Reshaping a nanobody against a bacterial PilT domain protein

A glutamate on one helix of the target, a bacterial PilT domain protein, was touched by both CDR2 and CDR3 of the starting nanobody. A hydrophobic patch lay on one side of it, and a loop carrying a proline and an arginine on the other. All structures and binding effects described here were inferred by computation, not observed in experiments.

Target sequence: MNVKAFIDTNIFVYAAIQAADSLAKRESAVALLNSPTRYVVSTQVLNEFAAVLLKKKFSDKLIRTRVESIANECSIAVVDMKTIRLGWDLRQRYNLSLWDSLIAASALIAKCTILYTEDMQNGLLIDNSLHVVNPF

Starting nanobody: QVKLEESGGGLVQAGGSLRLSCAASGRGFSTNSYGWFRQTPGKERELVAAILQILLITHYADSVKGRFTISRDNAKSTVYLQMNSLKPEDTAVYYCAARDSETKDRYWGPGTQVTVSS

Modelled complex:
Amino acid sequence: MNVKAFIDTNIFVYAAIQAADSLAKRESAVALLNSPTRYVVSTQVLNEFAAVLLKKKFSDKLIRTRVESIANECSIAVVDMKTIRLGWDLRQRYNLSLWDSLIAASALIAKCTILYTEDMQNGLLIDNSLHVVNPF
Amino acid sequence: QVKLEESGGGLVQAGGSLRLSCAASGRGFSTNSYGWFRQTPGKERELVAAILQILLITHYADSVKGRFTISRDNAKSTVYLQMNSLKPEDTAVYYCAARDSETKDRYWGPGTQVTVSS
Repeated sequence: MNVKAFIDTNIFVYAAIQAADSLAKRESAVALLNSPTRYVVSTQVLNEFAAVLLKKKFSDKLIRTRVESIANECSIAVVDMKTIRLGWDLRQRYNLSLWDSLIAASALIAKCTILYTEDMQNGLLIDNSLHVVNPF
Repeated sequence: QVKLEESGGGLVQAGGSLRLSCAASGRGFSTNSYGWFRQTPGKERELVAAILQILLITHYADSVKGRFTISRDNAKSTVYLQMNSLKPEDTAVYYCAARDSETKDRYWGPGTQVTVSS
């Protein structure tokens, strides 16, 4: 089965950080990432992940190693002007935040049918093709 | 094109220790993800421990946390499961599994029996 799925930033953050108040979410995130699916992420997701770890004072070496591991294991969607234009359209049509609209646009352009995220309405169907799923 | 062979299983008394080894051959040892699964008769295989390449995560089932340790030795192309404080409920056939980073194909070893007596 060739399901193409996009992973949003917070899933990687939960998997990478063993915070005592989010252990159940960490387990769910790790289970999702331990899948036969080659996931899609965008350059925005990679930058947001790095920014979160920098704020939490992780070393540059560790952050780079983790970002590289995501890039090796996933397909990378580049955020460009095509993405930005589609994002503005989705933002108006689905009443999304700017950042969520860019994530959704990236997933659509990559032809994903599933977007895993905590931050958007679970069950939202975008353009009759992209299912938003909250894995938590 | 990954071949896996487990060793180190056997009979051990409760409270004892055992170290399983999984010799890997074929492509991609250092880039593949690895795991140990176990199966008792009449039940499905369950994940015991994994080394994932994404984020470089080690992960353990709740039932074995603090007792089992997964590790690997790239020079010997071998994955280990150190099992301490063994309980009778740990009795199972233990399987080594690999997942190729590029294709995501999963490969299994033939399994090794671990039996923990009271």

Numbering runs sequentially along each chain and follows no antibody scheme. The nanobody's CDR2, including positions 52 to 59, covered the patch, while CDR3, including 99 to 106, faced the loop and that glutamate, target E73. Each variant was made from the baseline, the best design up to that point, and compared with it.

The first variant combined E102K and R106Q in CDR3. E102 had only grazed target R38, and R106 target N34. The pair was predicted to bind better and became the baseline. K102 still only brushed R38 and Q106 had no lasting contact, but binder R99 gained a hydrogen bond to target N34. The benefit may have been indirect, and neither change could be credited alone.

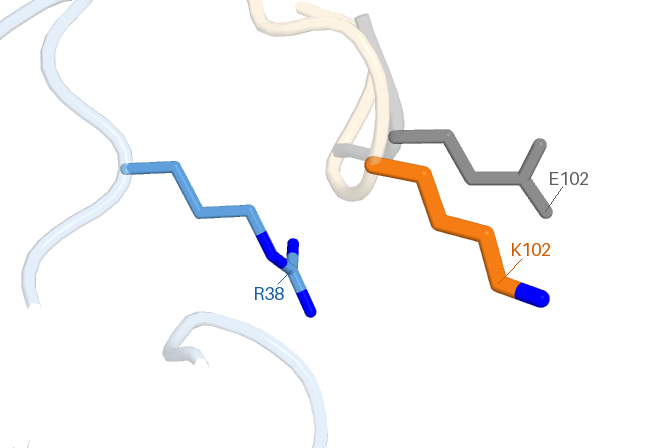
E102K beside target R38, with the old side chain gray, the new one orange and target residues blue. In every panel, a dashed line is a polar contact in that particular model; the text counts only contacts that most of the models share.

I54Y was tried with K104H. I54 had rested against target F12, L33, I70 and E73, while K104 lay along target P36 to R38 and formed a salt bridge with E73. Computed binding went down sharply, and no reliable complex emerged. Tyrosine may have been too bulky for the isoleucine's place, and a mostly neutral histidine would hardly sustain the salt bridge.

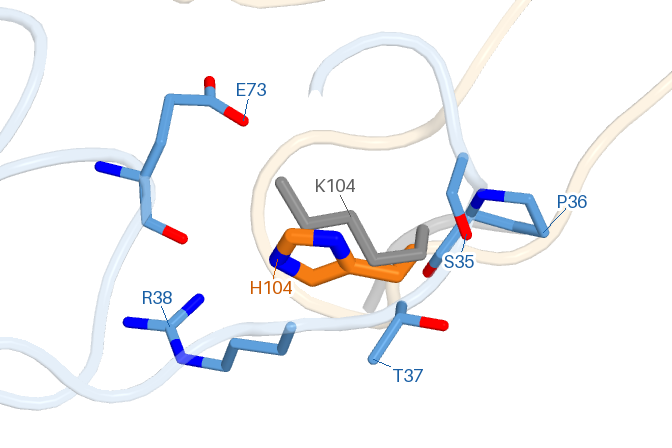
K104H with target S35 to R38 and E73.

Next came L56F and S101P. L56 had touched target T65, and S101 had hydrogen-bonded to target R38 and E73. Predicted binding stayed about level, so the baseline stood. F56 reached target S69 as well as T65, while P101, lacking both a hydroxyl and a backbone NH, simply leaned on E73. Extra packing may have offset the lost hydrogen bonds.

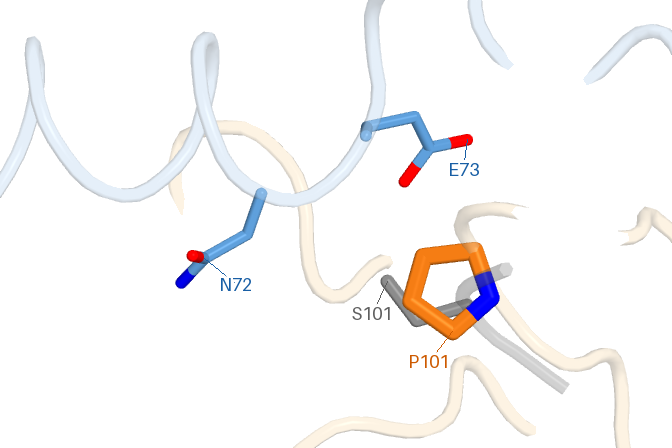
S101P near target N72 and E73.

L55D was paired with R99V. L55 had nestled among target F12, A15, A16, F49 and I70, its backbone hydrogen-bonded to S69; R99 had met target N34 and P36. The result was a large predicted loss, with no dependable placement of the nanobody. Burying a carboxylate among hydrophobic side chains is costly, making L55D the likelier cause.

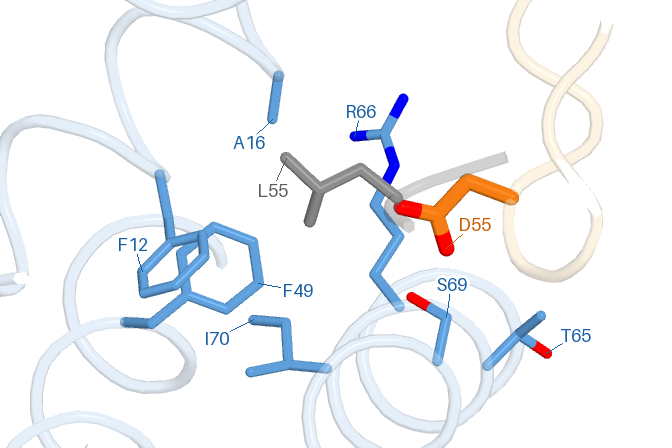
L55D, laid onto the baseline pose, among target residues including F12, F49 and I70.

L55T and L56S replaced both the leucine in that pocket and its neighbor on target T65. This variant was predicted to bind far worse, and its position on the target was uncertain. Both new side chains were smaller and more polar, and probably covered the hydrophobic surface poorly.

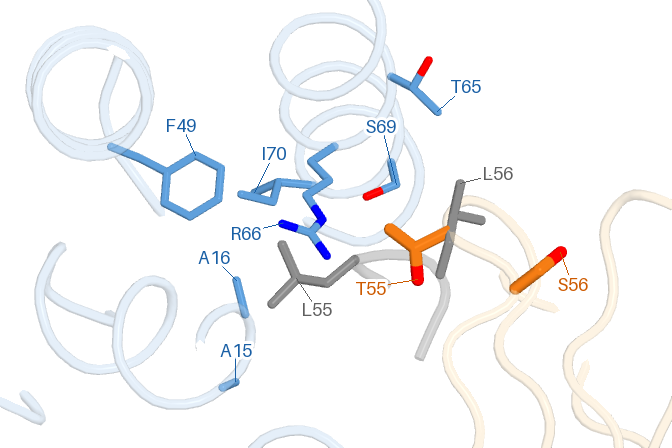
L55T and L56S, laid onto the baseline pose, near target residues including F49, T65 and I70.

In CDR3, R99Q and S101Y altered the residues that hydrogen-bonded to target N34 and to target R38 and E73, respectively. Computed binding fell steeply. Without a trustworthy structure the cause was unclear, although a tyrosine might have crowded a spot where serine and proline had both fitted.

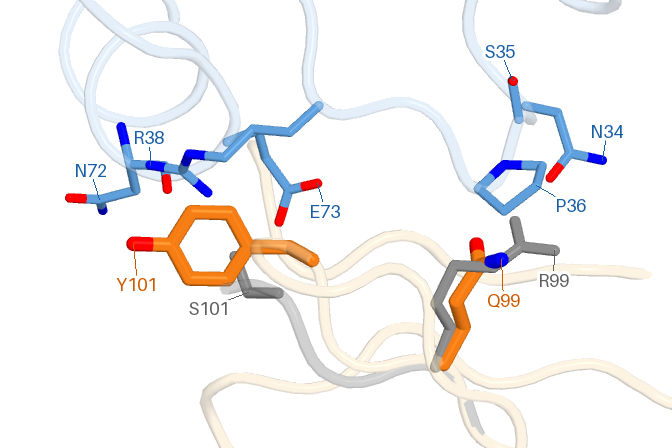
R99Q and S101Y, laid onto the baseline pose, near target residues including N34, R38 and E73.

L52Q and R99G approached target N34 from both loops: L52 had lain against it, and R99 had hydrogen-bonded to it. A large predicted loss followed, with no well-defined complex. Glutamine may have weakened the packing, or glycine may have left CDR3 too flexible.

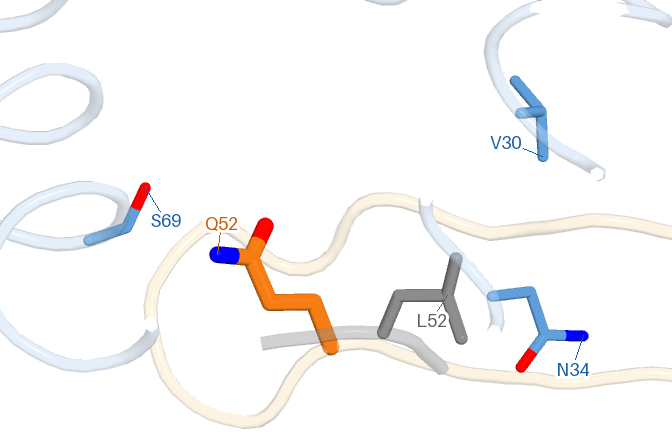
L52Q, laid onto the baseline pose, with target V30, N34 and S69.

K102E restored the original glutamate at a position that skimmed target R38, and D105G replaced a residue with no persistent target contact. Computed binding was essentially unchanged, and the baseline was kept. The contacts stayed as sparse as before, suggesting that neither side chain contributed much in this pose.

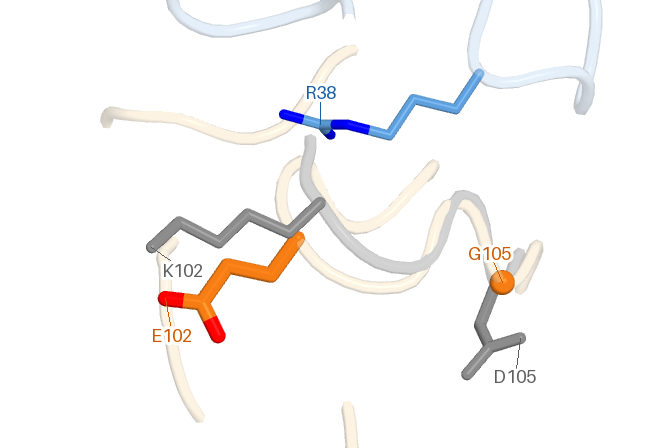
K102E and D105G with target R38.

L52T and I54T put threonines into CDR2, where L52 had touched target N34 and I54 had met target F12, L33, I70 and E73. The variant was predicted to bind much worse and could not be placed reliably. Threonine is branched like isoleucine but shorter and polar, so lost hydrophobic contact was a plausible explanation.

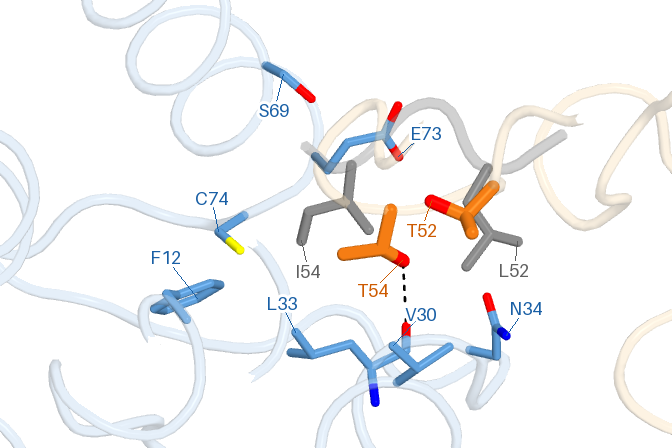
L52T and I54T with target residues including F12, L33, N34 and E73.

K104A came with D105S. K104 had paired with target E73 but also sat near the like charge of target R38; D105 had made no regular contact. Computed binding went up, and both changes entered the baseline. A104 still lay against target P36, T37 and R38, while S105 stayed free. The backbones of binder I54 and L55 gained hydrogen bonds to target E73 and R66, though I54 lost touch with F12. Binder R99 traded its hydrogen bond to N34 for bonds to the backbone of target S35 and T37 and a salt bridge with E73. Relief of the repulsion from R38 may have helped, as may this wider resettling.

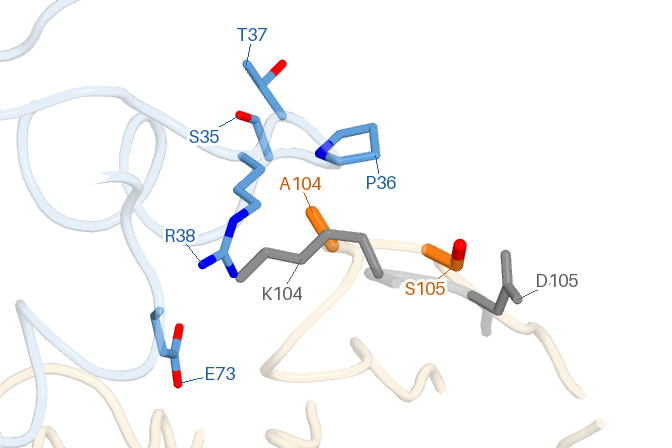
K104A and D105S with target S35 to R38 and E73.

R99L and Q106F then replaced that arginine, with its hydrogen bonds and salt bridge, and a glutamine that now rested on target P36. The pair produced a large predicted loss. L99 lay against target N34, S35 and P36, and F106 against P36, but the arginine's polar contacts were gone, as was the bond from binder I54 to target E73. Hydrophobic contact alone apparently did not make up for them in this variant.

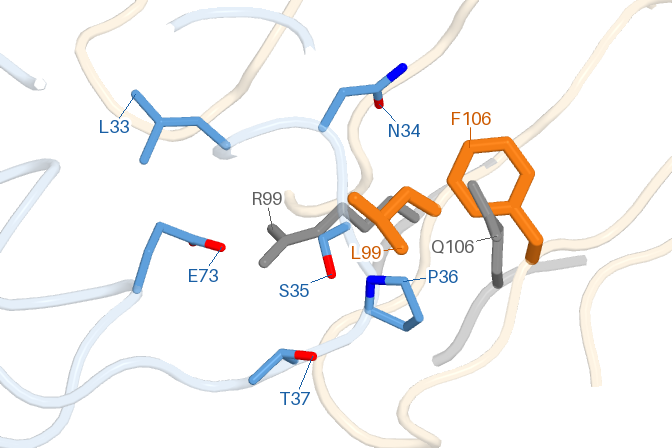
R99L and Q106F with target L33 to T37 and E73.

I54Y returned, this time with R99K. I54 had been touching target L33, I70 and E73, and R99 the target's loop and E73. Computed binding dropped a long way, leaving no credible complex. Lysine kept the charge, though not arginine's hydrogen-bonding geometry. A second large loss involving Y54 pointed toward a poor fit for the ring, without isolating it.

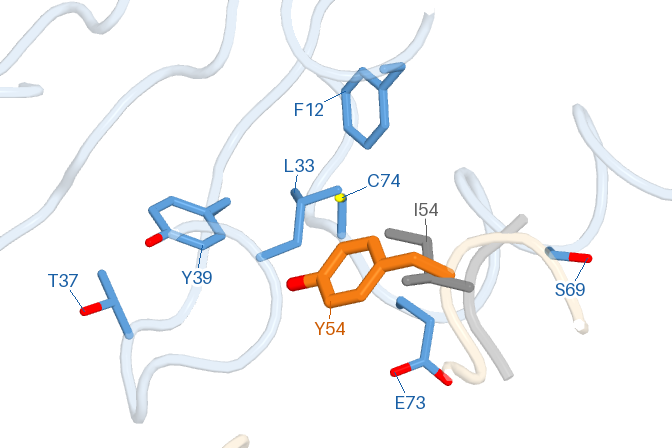
I54Y among target residues including F12, L33 and E73.

A104V and Q106I introduced branched hydrophobic side chains where A104 had met target P36 to R38 and Q106 had met P36. This design was predicted to bind far worse. The new residues touched the same partners, yet the backbones of binder I54, L55 and T58 lost hydrogen bonds to target E73, R66 and R26. Branching close to the CDR3 backbone may have disturbed how CDR2 sat, though the local contacts did not explain the loss.

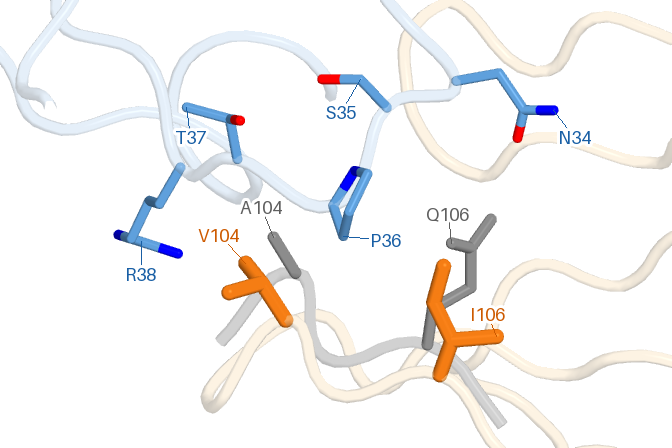
A104V and Q106I with target N34 to R38.

R99P was combined with A104Q. R99 had bonded to the target's loop backbone and E73, and A104 had lain along target P36 to R38. The outcome was a predicted gain, and this variant became the baseline. P99 sat against target S35 and P36, while Q104 lay on R38 and hydrogen-bonded to its backbone. Binder S101 gained hydrogen bonds to target E73, though binder I54 lost its own. Proline may have stiffened CDR3 while glutamine supplied a polar contact without a repelling charge, but their shares could not be separated.

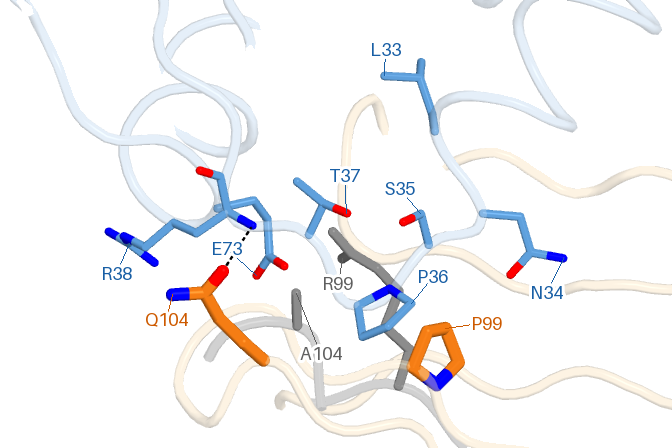
R99P and A104Q with target L33 to R38 and E73.

D100W and K102S followed. D100 had only skimmed target P36, whereas K102 by now formed a salt bridge with target E73, despite lying near R38. Computed binding went down heavily. The nanobody shifted, with W100 against target N34 and S102 out of contact, and binder I54, L56 and I57 lost their packing on target I70, T65 and V30. The bulky ring, the missing salt bridge or both may have unseated CDR2.

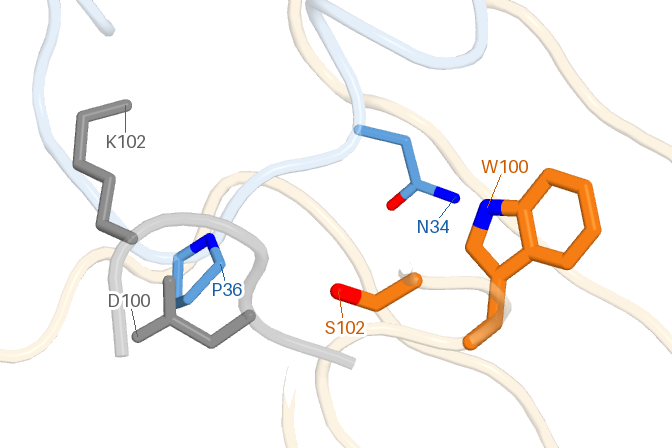
D100W and K102S near target N34 and P36, with the old binder laid onto the new pose.

L55V and S105G changed the leucine enclosed by target F12, A15, F49 and I70 and a serine that just reached target P36. The variant was predicted to bind much worse, with no settled binding position. Glycine at 105 had been tolerated in an earlier pair, so suspicion fell on valine, which is hydrophobic but perhaps too short to fill the pocket.

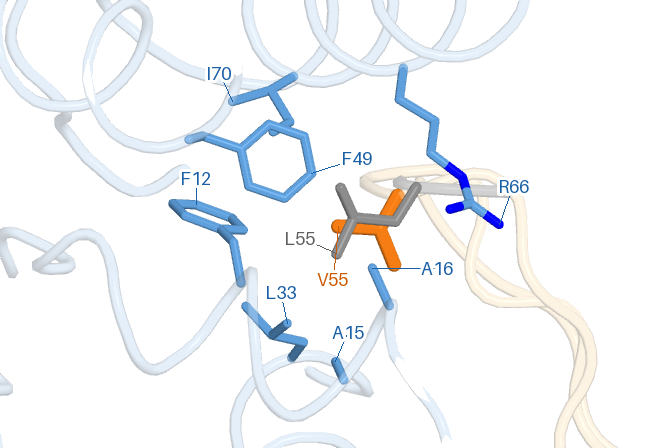
L55V among target residues including F12, A15, F49 and I70.

D100Y and S105I enlarged two CDR3 residues that had made only glancing contact with target P36. They brought a large predicted loss, and the modelled complex was unreliable. The old contacts offered little explanation; these positions may have mattered for the shape of CDR3.

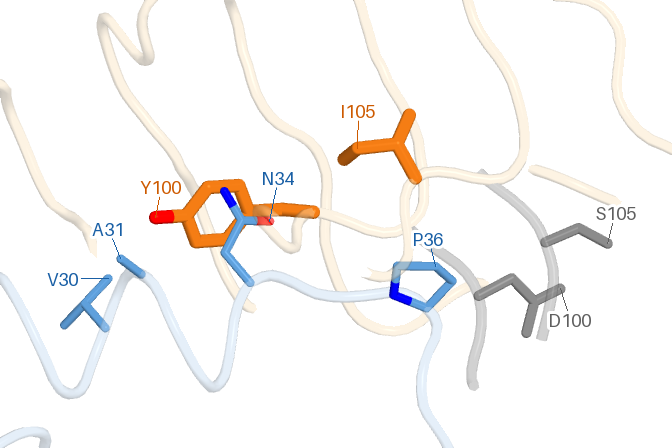
D100Y and S105I, laid onto the baseline pose, with target V30, A31, N34 and P36.

L55N and L56N replaced the pocket leucine and the leucine on target T65. Computed binding went far down, and no convincing arrangement was found. Asparagine approaches leucine in shape, but its amide needs hydrogen-bond partners that a hydrophobic pocket probably could not provide.

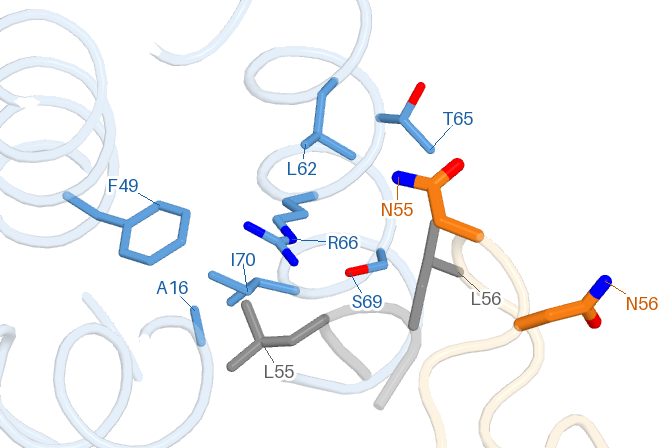
L55N and L56N, laid onto the baseline pose, near target residues including F49, T65 and I70.

The best design overall was the baseline reached with R99P and A104Q. Relative to the start it carried R99P, E102K, K104Q, D105S and R106Q, all in CDR3. It was predicted to bind far better than the starting nanobody, and its interface was modelled with confidence.

Final nanobody: QVKLEESGGGLVQAGGSLRLSCAASGRGFSTNSYGWFRQTPGKERELVAAILQILLITHYADSVKGRFTISRDNAKSTVYLQMNSLKPEDTAVYYCAAPDSKTQSQYWGPGTQVTVSS

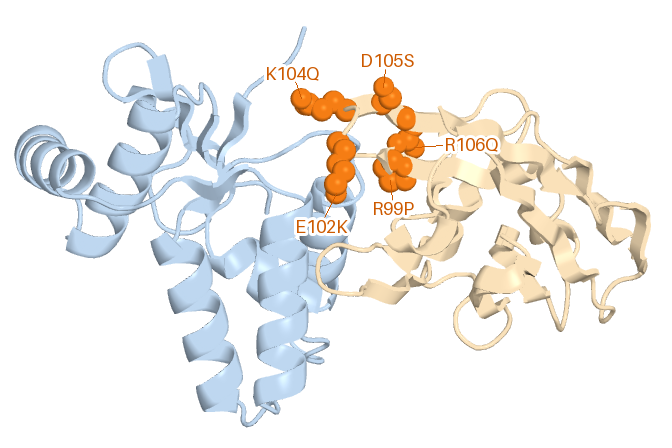
The final complex, with the target pale blue, the nanobody pale orange and the side chains that differ from the start as orange spheres.

For this target, the predictions favored an intact hydrophobic CDR2: leucine at 55 among target F12, A15, F49 and I70, and isoleucine at 54 against target L33, I70 and E73. Binder L52, L56 and I57 extended the contact to target N34, T65 and V30, and position 56 also accepted phenylalanine in one pair. In CDR3 they favored proline at 99 against target S35 and P36 together with a neutral glutamine at 104 bonding to the R38 backbone. Serine at 101 and lysine at 102 engaged target E73, and glutamine at 106 rested on P36.

The predictions argued against shorter, polar or charged residues at 55, tyrosine or threonine at 54, aromatic rings at 100, and added hydrophobic bulk at 104 to 106. Because every variant carried two changes, these preferences remained inferences, best supported at position 55, where every replacement accompanied a large predicted loss.